Designing an antibody Fv against a Prevotella RelE/ParE family toxin

The site on this toxin posed a problem of mixed chemistry. It was largely helical, with leucines and a phenylalanine lying among basic and acidic side chains, so a binder had to cover greasy surface without leaving buried charges unpaired. The target was a type II toxin-antitoxin system RelE/ParE family toxin from Prevotella, possibly a single domain of it. All structures here were computed rather than measured, so every effect on binding is a prediction.

Target sequence: MARLIEFSRRSTGQLQKILTFYDERNGSDNYSRHFLKCLLEDVHRIAQTPTASSPSTRSDVRFFYLMGFTIIFRYNSKRVIVLSIRSSARKPLKIYQIK

Starting Fv: VH: QVQLQETGGGLVQPGGSMKISCVTSGFSFSNYFVSWVRQSPGKGLEWVAEIIRLYDFVTTYYAPSVKGRFTVSRDDSQNMVYLQMNNLRAEDTGIYYCAQYTFGPDRFDYWGQGTTVTVSS VL: DIVLTQTPLTLPVSPGQRATISCRASQSLLSDGNNYLNWYQQKPGQPPKLLVHAGTRLASGVPARFSGSGSGTDFTLTIHPVEPEDFATYYCQQGGQNPLTFGGGTKLEIK

Backbone model:
């Protein structure tokens, strides 16, 4: 049984900003839609195999890269929760660190 | 298993409005991508709109032929997706399917049985 | 918009024979190493059913007599041998860009 996929309130706000940026830059929704689908594909893959990602200082928090962004998530046996979607150039969040 | 069922079709006059519904059920991914695809003898299969839900995040996409006239929305408490169709035209006549895709290239893995919308004087 | 042109419009075949259906895209559907082309079967009174995705990958539960081939702009659905339950209409569909578009269909008929 696949893990349930969830997005935190923070990550949904970040995602909206990312999609808006692509739509405004490109004058169309093709690239933003592409990013969204790649994100969902990757999160679905991670929900099946969370350890196919990079570890953080917390055993239940990991991350992966997509199109210049770092996607930070938490997981257990039943679910995956996307915590943050941020530019890979930003500092790590206070409660987890990228090793 | 994912299951989809459309309701609410019928006869409507040109310029009129109609709301059709899609009840979704199944595993967790049944609510992530729902699209409306219509079929008519003149135009064949035509993608109309989609709604994508990621927890509190919801976004929608529309075909140019319906943008500004159609609105897709959802009610998660009832597992419903809606298509509000305004300013209907004869070319909007057809069978409306709700469809869902899993991951990979945008493909439609699951389809409802369809509901017929007829726009006629 | 990406236009998909299917040929032929109608394909008469006898059971046991090979059926070959073509789909040509107005732009390449190859992106990021993937072909964004899908094939569906539709019988009267039913919704479409996915047969092939990504140009060549058989959907779960689809018999091995169905195969997809091609890349870029030219794609083929092959049925060999044709069985009586295969007489239906077949559609290609591109998923590479909005609006998502379908081919006009090919009706496979008993000869």
């Amino acid at each position: 049984m696949a893990r349930l996929i969830e997005f935190s309130r923070r990550s949904t706000g970040q995602l909206q900003k990312i999609l808006t940026f692509y739509d405004e830059r490109n004058g169309s929704d093709n690239y933003s839609r592409h990013f969204l689908k790649c994100l969902l594909e990757d999160v679905h893959r991670i929900a099946q195999t969370p350890t196919a990602s990079s570890p953080s200082t917390r055993s239940d928090v990991r991350f992966f890269y997509l199109m210049g962004f770092t996607i930070i998530f938490r997981y257990n046996s039943k679910r995956v929760i996307v915590l943050s979607i941020r530019s890979s150039a930003r500092k790590p969040l206070k409660i987890y660190q990228i090793k | 298993q994912v299951q989809l069922q459309e309701t609410g079709g019928g006869l409507v006059q040109p310029g009129g409005s109609m709301k059709i519904s899609c009840v979704t059920s199944g595993f967790s991914f049944s609510n992530y991508f729902v699209s409306w695809v219509r079929q008519s003898p003149g135009k064949g299969l035509e993608w109309v709109a989609e709604i994508i839900r990621l927890y509190d995040f919801v976004t929608t996409y529309y075909a140019p032929s319906v943008k500004g006239r159609f609105t897709v929305s959802r009610d998660d408490s009832q597992n419903m997706v809606y298509l509000q169709m305004n300013n209907l035209r004869a070319e909007d006549t057809g069978i409306y399917y709700c469809a869902q895709y899993t991951f990979g290239p945008d493909r439609f893995d699951y389809w409802g049985q369809g509901t017929t919308v007829t726009v006629s004087s | 918009d990406i236009v998909l042109t299917q040929t032929p419009l109608t394909l008469p075949v006898s059971p046991g024979q090979r059926a070959t259906i073509s789909c040509r895209a107005s732009q390449s559907l190859l992106s990021d190493g993937n072909n964004y082309l899908n094939w569906y079967q539709q019988k009267p009174g039913q919704p479409p059913k996915l047969l092939v995705h990504a140009g060549t990958r058989l959907a779960s539960g689809v018999p091995a007599r169905f195969s997809g081939s091609g890349s870029g702009t030219d794609f083929t659905l092959t049925i060999h041998p044709v069985e009586p339950e295969d007489f239906a209409t077949y559609y290609c569909q591109q998923g590479g860009q909005n609006p998502l578009t379908f081919g006009g269909g090919t009706k496979l008929e008993i000869k």

H: and L: mark the binder's heavy and light chains, and residues without a prefix belong to the target. Numbering is sequential along each chain and follows no antibody scheme. A script chose the mutations, and each mutant was compared with the parent sequence, meaning the best design up to that point.

The first mutant was H:F29S+H:Y101R+L:D32L. H:Tyr101 in CDR-H3 had hydrogen-bonded to Lys37 and L:Asp32 in CDR-L1 to His34, while H:Phe29 in CDR-H1 had no lasting contact. Given these mutations, the model expected greatly diminished binding. No reliable pose emerged, leaving the new contacts unknown. Arginine beside Lys37 may have been repelled, and leucine could not keep the bond to His34.

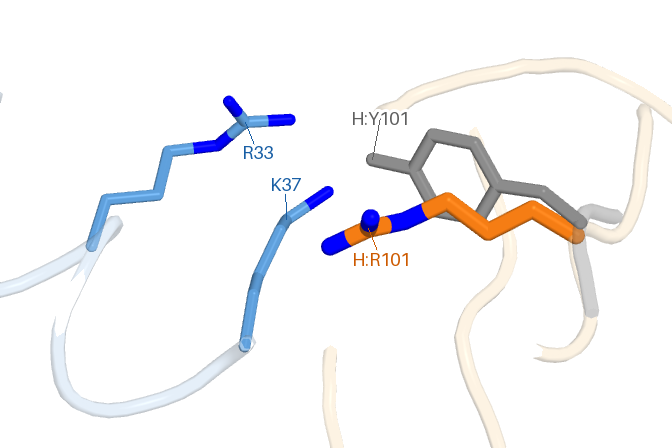
H:Y101R overlaid on the parent pose near Arg33 and Lys37, with the old side chain gray, the new one orange and target residues blue. Throughout, dashed lines are the polar contacts of just the one model drawn; the text follows the consensus of the predictions, so the two can differ.

In H:D56E+H:F57I+H:Y101P+L:Y36F, the CDR-H2 residue H:Phe57 had lain against Thr12, Leu15, Gln16 and Leu19, and H:Tyr101 had bonded to Lys37. H:Asp56 had only grazed Thr12, as L:Tyr36 in CDR-L1 had His34. The set was predicted to weaken affinity severely, and the binder could not be placed with confidence. Proline may have distorted CDR-H3, and isoleucine, which branches next to the backbone, may have fitted the helix poorly.

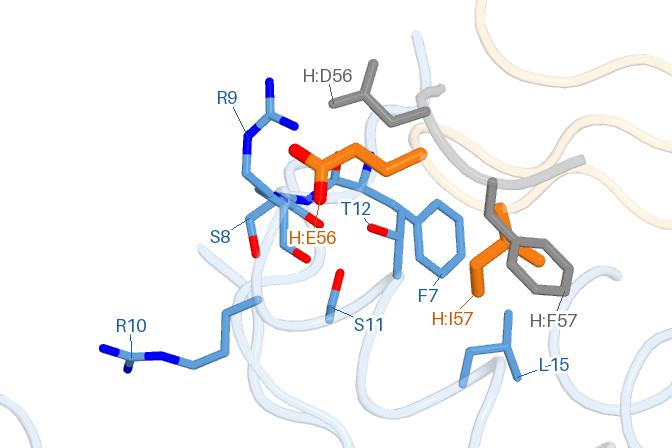
H:F57I and H:D56E overlaid on the parent pose near Phe7, Arg9, Thr12 and Leu15.

H:Y55A+H:D106E+L:N98R replaced two polar contacts. H:Asp106 in CDR-H3 had formed salt bridges with Arg33 and Lys37, and L:Asn98 in CDR-L3 had hydrogen bonds with Asn30 and Arg33. H:Tyr55 in CDR-H2 had brushed Phe7. According to the prediction, the mutant was worse at holding the target. Its pose was uncertain, but an arginine next to Arg33 was a plausible liability.

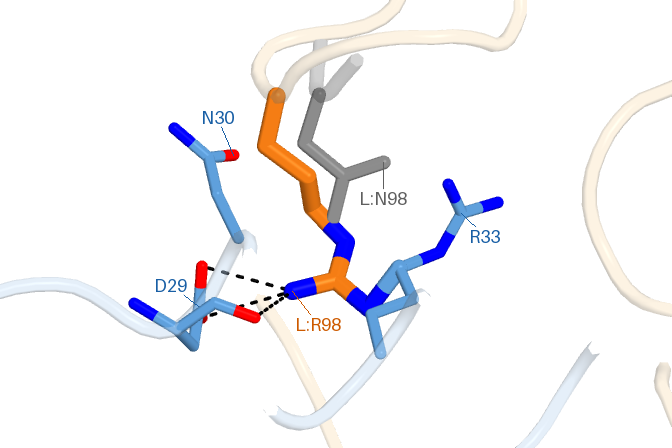
L:N98R with Asp29, Asn30 and Arg33.

Next came H:L54S+H:G104Q+L:N98R. H:Leu54 in CDR-H2 had nestled against Phe7, Leu36 and Leu40, the backbone of H:Gly104 in CDR-H3 had bonded to Glu41, and L:Asn98 had engaged Asn30 and Arg33. The model flagged a large possible loss of affinity and settled on no pose. Small, polar serine would have covered the hydrophobic patch poorly, perhaps adding to the cost of the arginine.

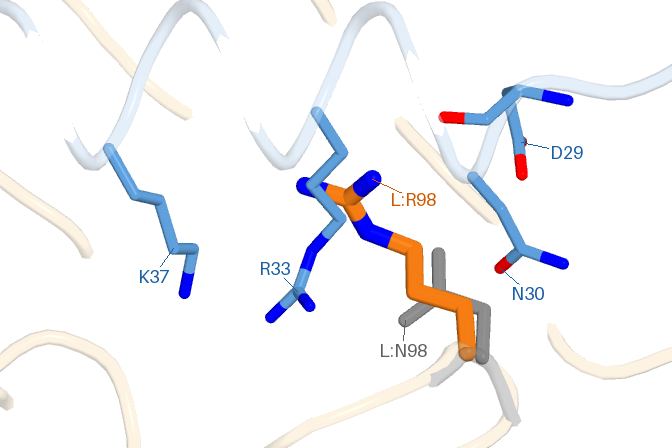
L:N98R overlaid on the parent pose near Asp29, Asn30, Arg33 and Lys37.

H:F33E+H:Y55F+H:F57T changed three aromatic residues. H:Phe33 in CDR-H1 had rested on Lys37 and Leu40, H:Tyr55 lightly on Phe7, and H:Phe57 along the helix from Thr12 to Leu19. Predicted binding was much weaker than for the parent sequence, with no dependable structure. Glutamate and threonine both put polar groups where rings had covered leucines, a likely cost.

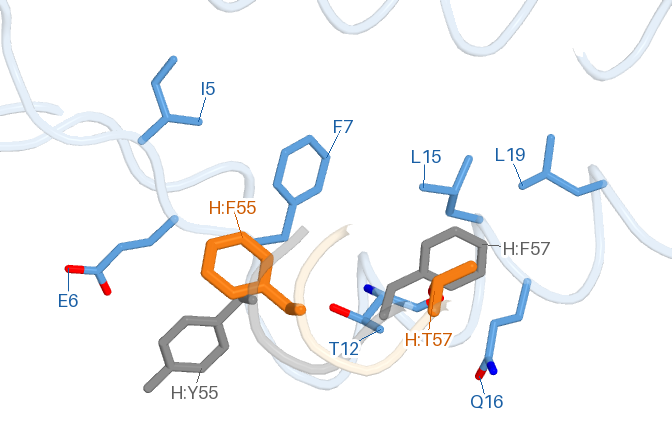
H:F57T and H:Y55F with Phe7, Thr12, Leu15, Gln16 and Leu19.

H:F33Y+H:E50T+L:Y36L included H:Glu50 in CDR-H2, which had salt bridges to Arg33 and Lys37. H:Phe33 had touched Lys37 and Leu40, and L:Tyr36 had skimmed His34. The computed effect was unfavorable for binding, and the placement was unresolved. Losing the acid may have mattered, but its effect could not be separated from the others.

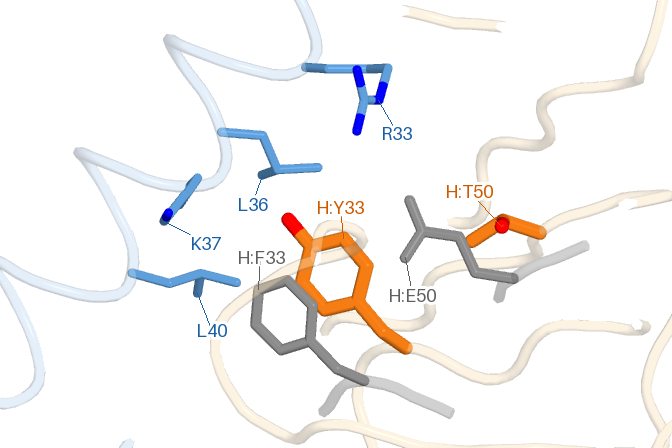
H:F33Y and H:E50T with Arg33, Leu36, Lys37 and Leu40.

H:E50S+H:Y55R+H:F57Y+H:G104D again replaced the acid paired with Arg33 and Lys37. It also altered the light contact with Phe7, the ring on the Thr12 helix and the glycine bonded to Glu41. The model expected binding to be about unaltered. H:Ser50 made no stable contact, but H:Asp104 formed a salt bridge with Lys37, despite lying near the like-charged Glu41. H:Arg55 reached Ser8, Arg9 and Thr12, bringing two positive charges close, and H:Tyr57 kept only Gln16 and Leu19. The new acid may have compensated for the old one. The parent sequence was retained.

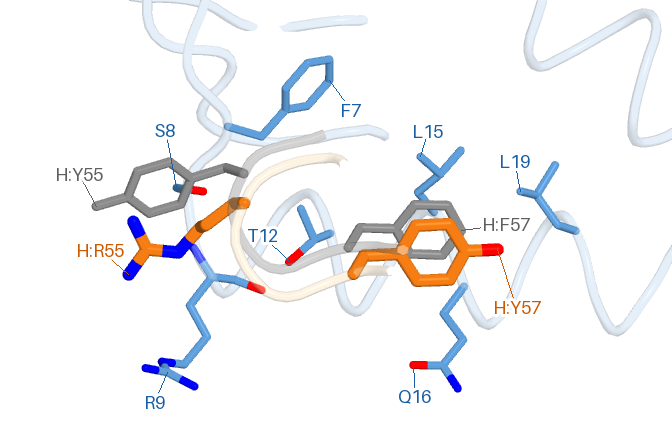
H:F57Y and H:Y55R with Ser8, Arg9, Thr12, Gln16 and Leu19.

In H:E50F+H:G104N+L:L100I, the original residues had supplied the salt bridges to Arg33 and Lys37, the backbone bond to Glu41 and, from L:Leu100 in CDR-L3, packing against Arg33. The combination was predicted to weaken affinity and gave no trustworthy pose. Both mutants that removed H:Glu50 without adding another acid had now fallen behind, suggesting that this basic pair needed a countercharge.

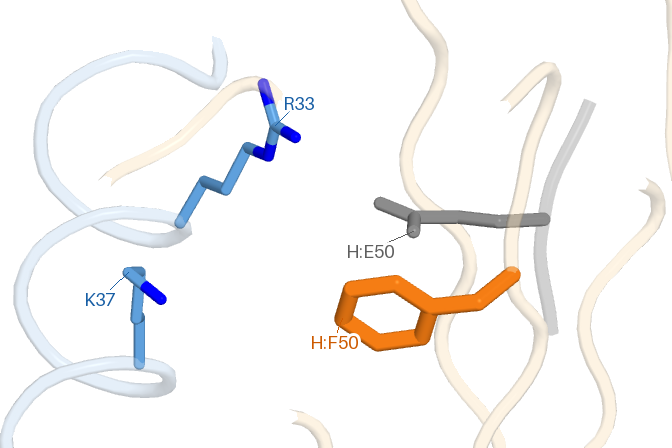
H:E50F with Arg33 and Lys37.

H:F29L+H:L54F+H:Y101G changed a residue with no regular contact, the leucine on Phe7, Leu36 and Leu40, and the tyrosine bonded to Lys37. By the prediction, it was far worse at holding the target. The geometry remained uncertain. Phenylalanine may have been too bulky for the patch, and glycine may have loosened CDR-H3.

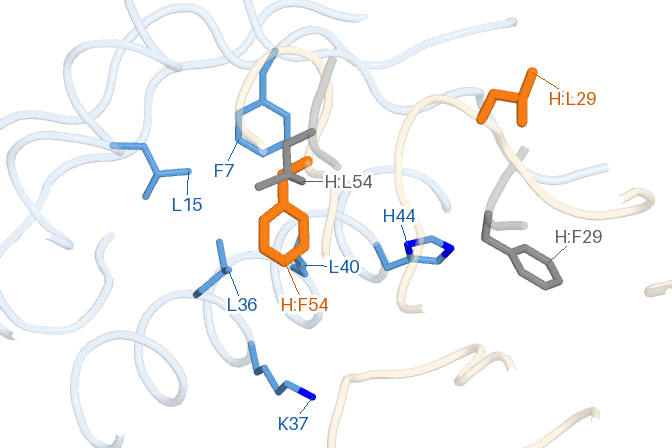
H:L54F and H:F29L overlaid on the parent pose near Phe7, Leu36, Leu40 and His44.

H:F29Y+H:F103V+L:N98Y+L:L100F involved H:Phe103 in CDR-H3, which had covered Leu40, Glu41 and His44. L:Asn98 and L:Leu100 had both met Arg33, the former also bonding to Asn30, while H:Phe29 had no persistent partner. This mutant was flagged for a possible loss of affinity, without a credible pose. Valine probably covered less of the helix, and two new rings may have crowded Arg33.

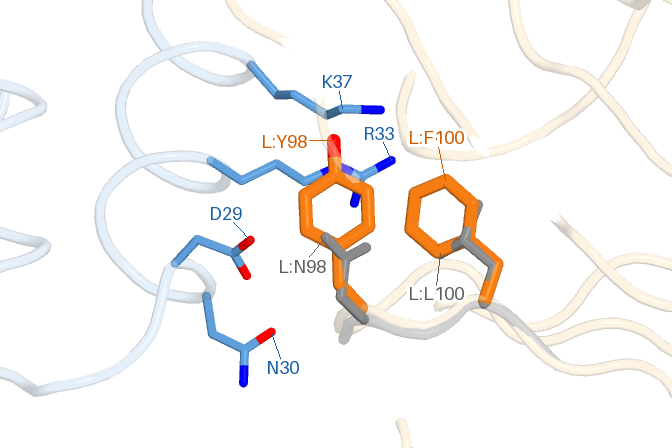
L:N98Y and L:L100F overlaid on the parent pose near Asp29, Asn30, Arg33 and Lys37.

In H:S28Y+H:F33H+H:I52L+H:L54I, H:Ser28 in CDR-H1 had no regular contact. H:Phe33 had met Lys37 and Leu40, H:Ile52 in CDR-H2 had met Leu36, and H:Leu54 had met Phe7, Leu36 and Leu40. Modelled binding was much weaker than for the parent sequence, and no pose was convincing. Swapping leucine and isoleucine preserves hydrophobicity but moves a branch, so this patch may have been sensitive to shape. The more polar histidine could also have contributed.

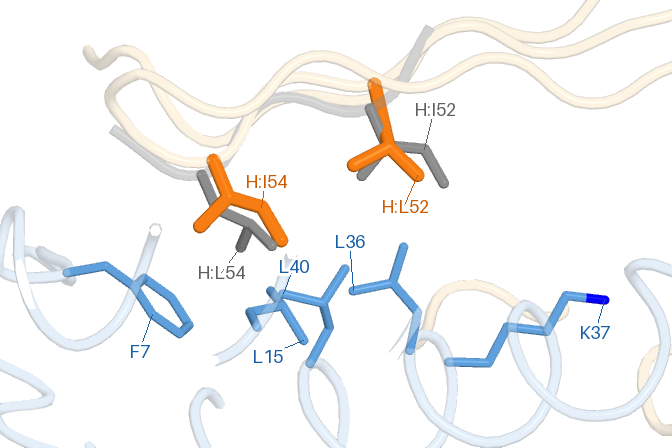
H:L54I and H:I52L with Phe7, Leu15, Leu36, Lys37 and Leu40.

H:S28T+H:Y55K+H:V58I changed residues at the margin. H:Tyr55 had brushed Phe7, while H:Ser28 and the CDR-H2 residue H:Val58 had no sustained contact. The computed effect was favorable for binding, and this became the parent sequence. H:Lys55 lightly touched Phe7, Ser8, Arg9 and Thr12, and the other two stayed clear of the target. H:Pro105 gained contact with Lys37, while H:Phe103 lost Leu40. These small shifts did not clearly explain the gain.

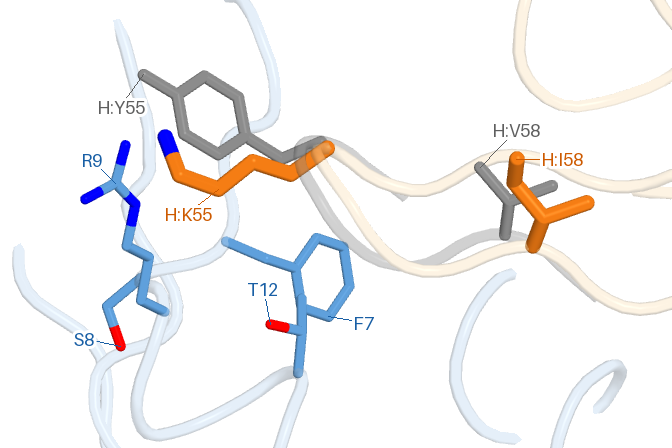
H:Y55K and H:V58I with Phe7, Ser8, Arg9 and Thr12.

H:F57L+L:Y36W+L:G96S was built on that parent. H:Phe57 had spanned Thr12, Leu15, Gln16 and Leu19, L:Tyr36 now grazed Glu41, and L:Gly96 in CDR-L3 had no firm contact. The model expected improved binding, and all three mutations were carried forward. H:Leu57 kept every partner except Leu19, L:Trp36 lay against Lys37 and Glu41, and L:Ser96 made a backbone hydrogen bond to Lys37. H:Phe103 also picked up Phe7 and Leu40, and H:Lys55 settled against Ser8. The broad indole may have helped by covering the hydrocarbon parts of the two charged side chains.

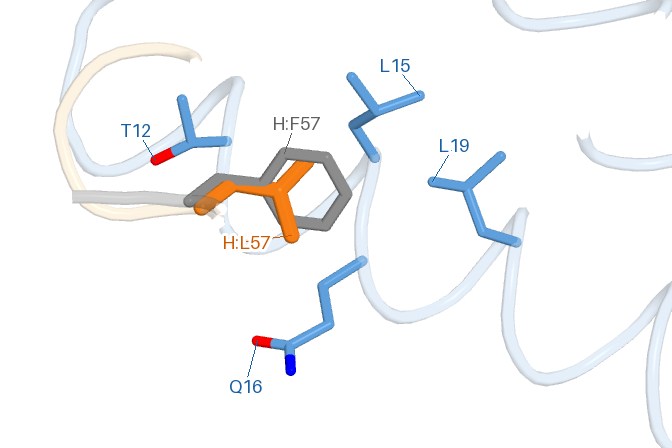
H:F57L with Thr12, Leu15, Gln16 and Leu19.

H:F33Y+H:F108K+L:Q97F+L:L100S followed. In the current parent, H:Phe33 rested on Leu40 and H:Phe108 in CDR-H3 had no stable contact. In CDR-L3, L:Gln97 just reached Lys37 and L:Leu100 just reached Arg33. The set was predicted to improve affinity and became the parent sequence. H:Tyr33 added His44, L:Phe97 packed against His34, and L:Ser100 hydrogen-bonded to Arg33, while H:Lys108 stayed off the target. H:Trp47 gained Arg33, H:Tyr101 bonded to Lys37, and H:Phe103 traded Ile5 and Phe7 for Lys37. A hydroxyl plausibly suited the arginine better than a loosely touching leucine. H:F33Y had also appeared in a mutant predicted to be weaker, so it could not take the credit alone.

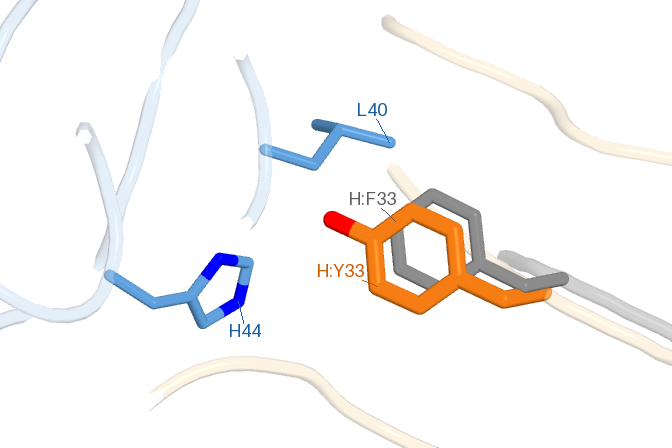
H:F33Y with Leu40 and His44.

In H:Y33F+H:Y101T+L:G95D+L:S100E, H:Tyr33 had covered Leu40 and His44, H:Tyr101 had bonded to Lys37, and L:Ser100 to Arg33. L:Gly95 in CDR-L3 had backbone bonds to both Arg33 and Lys37. According to the prediction, the mutant was about equal at holding the target, and it was not kept. L:Glu100 formed salt bridges with both basic residues, but H:Glu50 lost its bridge to Lys37. L:Asp95 kept only the backbone bond to Lys37, H:Phe33 shifted to Lys37, and H:Thr101 lost contact. The added acids seemed to replace existing interactions, and the H:Tyr101 bond appeared dispensable in this setting.

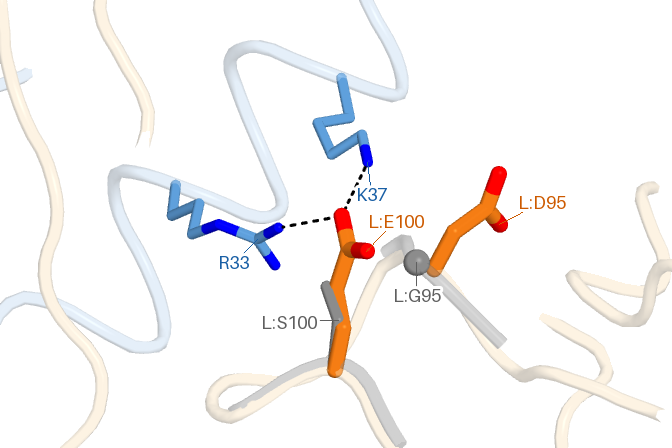
L:G95D and L:S100E with Arg33 and Lys37.

In H:F103Y+H:P105E+L:G95W, H:Phe103 had lain across Lys37, Leu40, Glu41 and His44, H:Pro105 in CDR-H3 had rested on Arg45 and Gln48, and L:Gly95 had bonded to Arg33 and Lys37. The model flagged a possible loss of affinity, and the parent sequence stood. H:Tyr103 kept all its partners but Lys37, H:Glu105 found none, and L:Trp95 leaned on Lys37 without the backbone bonds. H:Ile52 also lost Leu36, H:Leu54 lost Leu40, and H:Tyr101 lost its hydrogen bond. The bulky tryptophan or the loss of proline's rigidity may have displaced the loops.

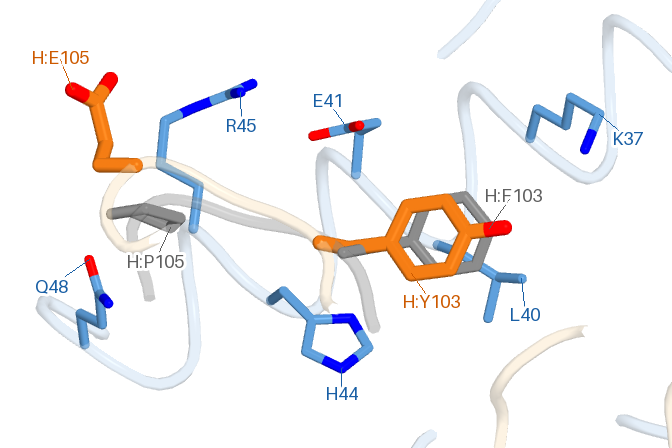
H:F103Y and H:P105E with Lys37, Leu40, Glu41, His44, Arg45 and Gln48.

The best design overall carried H:S28T+H:F33Y+H:Y55K+H:F57L+H:V58I+H:F108K+L:Y36W+L:G96S+L:Q97F+L:L100S. It was predicted to bind far better than the starting Fv, and its interface was modelled with confidence.

Final Fv: VH: QVQLQETGGGLVQPGGSMKISCVTSGFTFSNYYVSWVRQSPGKGLEWVAEIIRLKDLITTYYAPSVKGRFTVSRDDSQNMVYLQMNNLRAEDTGIYYCAQYTFGPDRKDYWGQGTTVTVSS VL: DIVLTQTPLTLPVSPGQRATISCRASQSLLSDGNNWLNWYQQKPGQPPKLLVHAGTRLASGVPARFSGSGSGTDFTLTIHPVEPEDFATYYCQQGSFNPSTFGGGTKLEIK

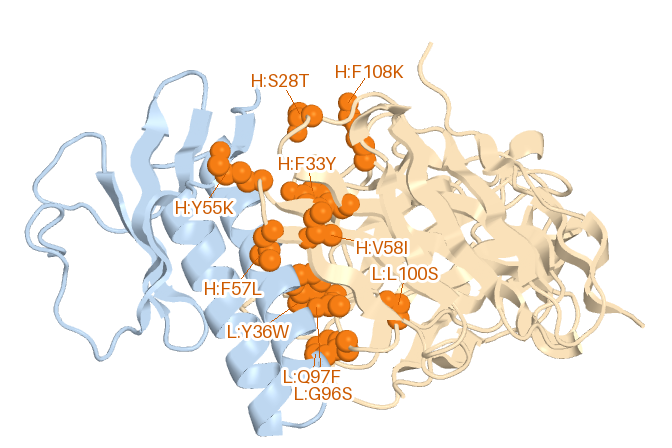
The whole final complex, with the target pale blue, the binder pale orange and side chains that differ from the start as orange spheres.

The predictions favored meeting Arg33 and Lys37 with an acid and several neutral hydrogen-bond partners, here H:Glu50, H:Tyr101, L:Asn98, L:Ser100 and the backbone of L:Gly95. Further acids brought no clear gain. On Phe7, Leu36 and Leu40 they favored the aliphatic pair H:Ile52 and H:Leu54, with H:Leu57 against the Thr12 helix. The rings of H:Tyr33, H:Phe103, L:Trp36 and L:Phe97 covered the helix from His34 to His44, and H:Pro105 extended the contact to Arg45 and Gln48. At the edges, H:Asp56 paired with Arg9 and H:Lys67 with Asp29.

The predictions disfavored mutants that replaced H:Leu54, L:Asn98 or H:Phe29, removed H:Glu50 without a substitute acid, or put bulk at L:Gly95. The same held for isoleucine or threonine at H:57 and for arginine, proline or glycine at H:101. Every mutation was tested alongside others, so these preferences remained inferences from combinations.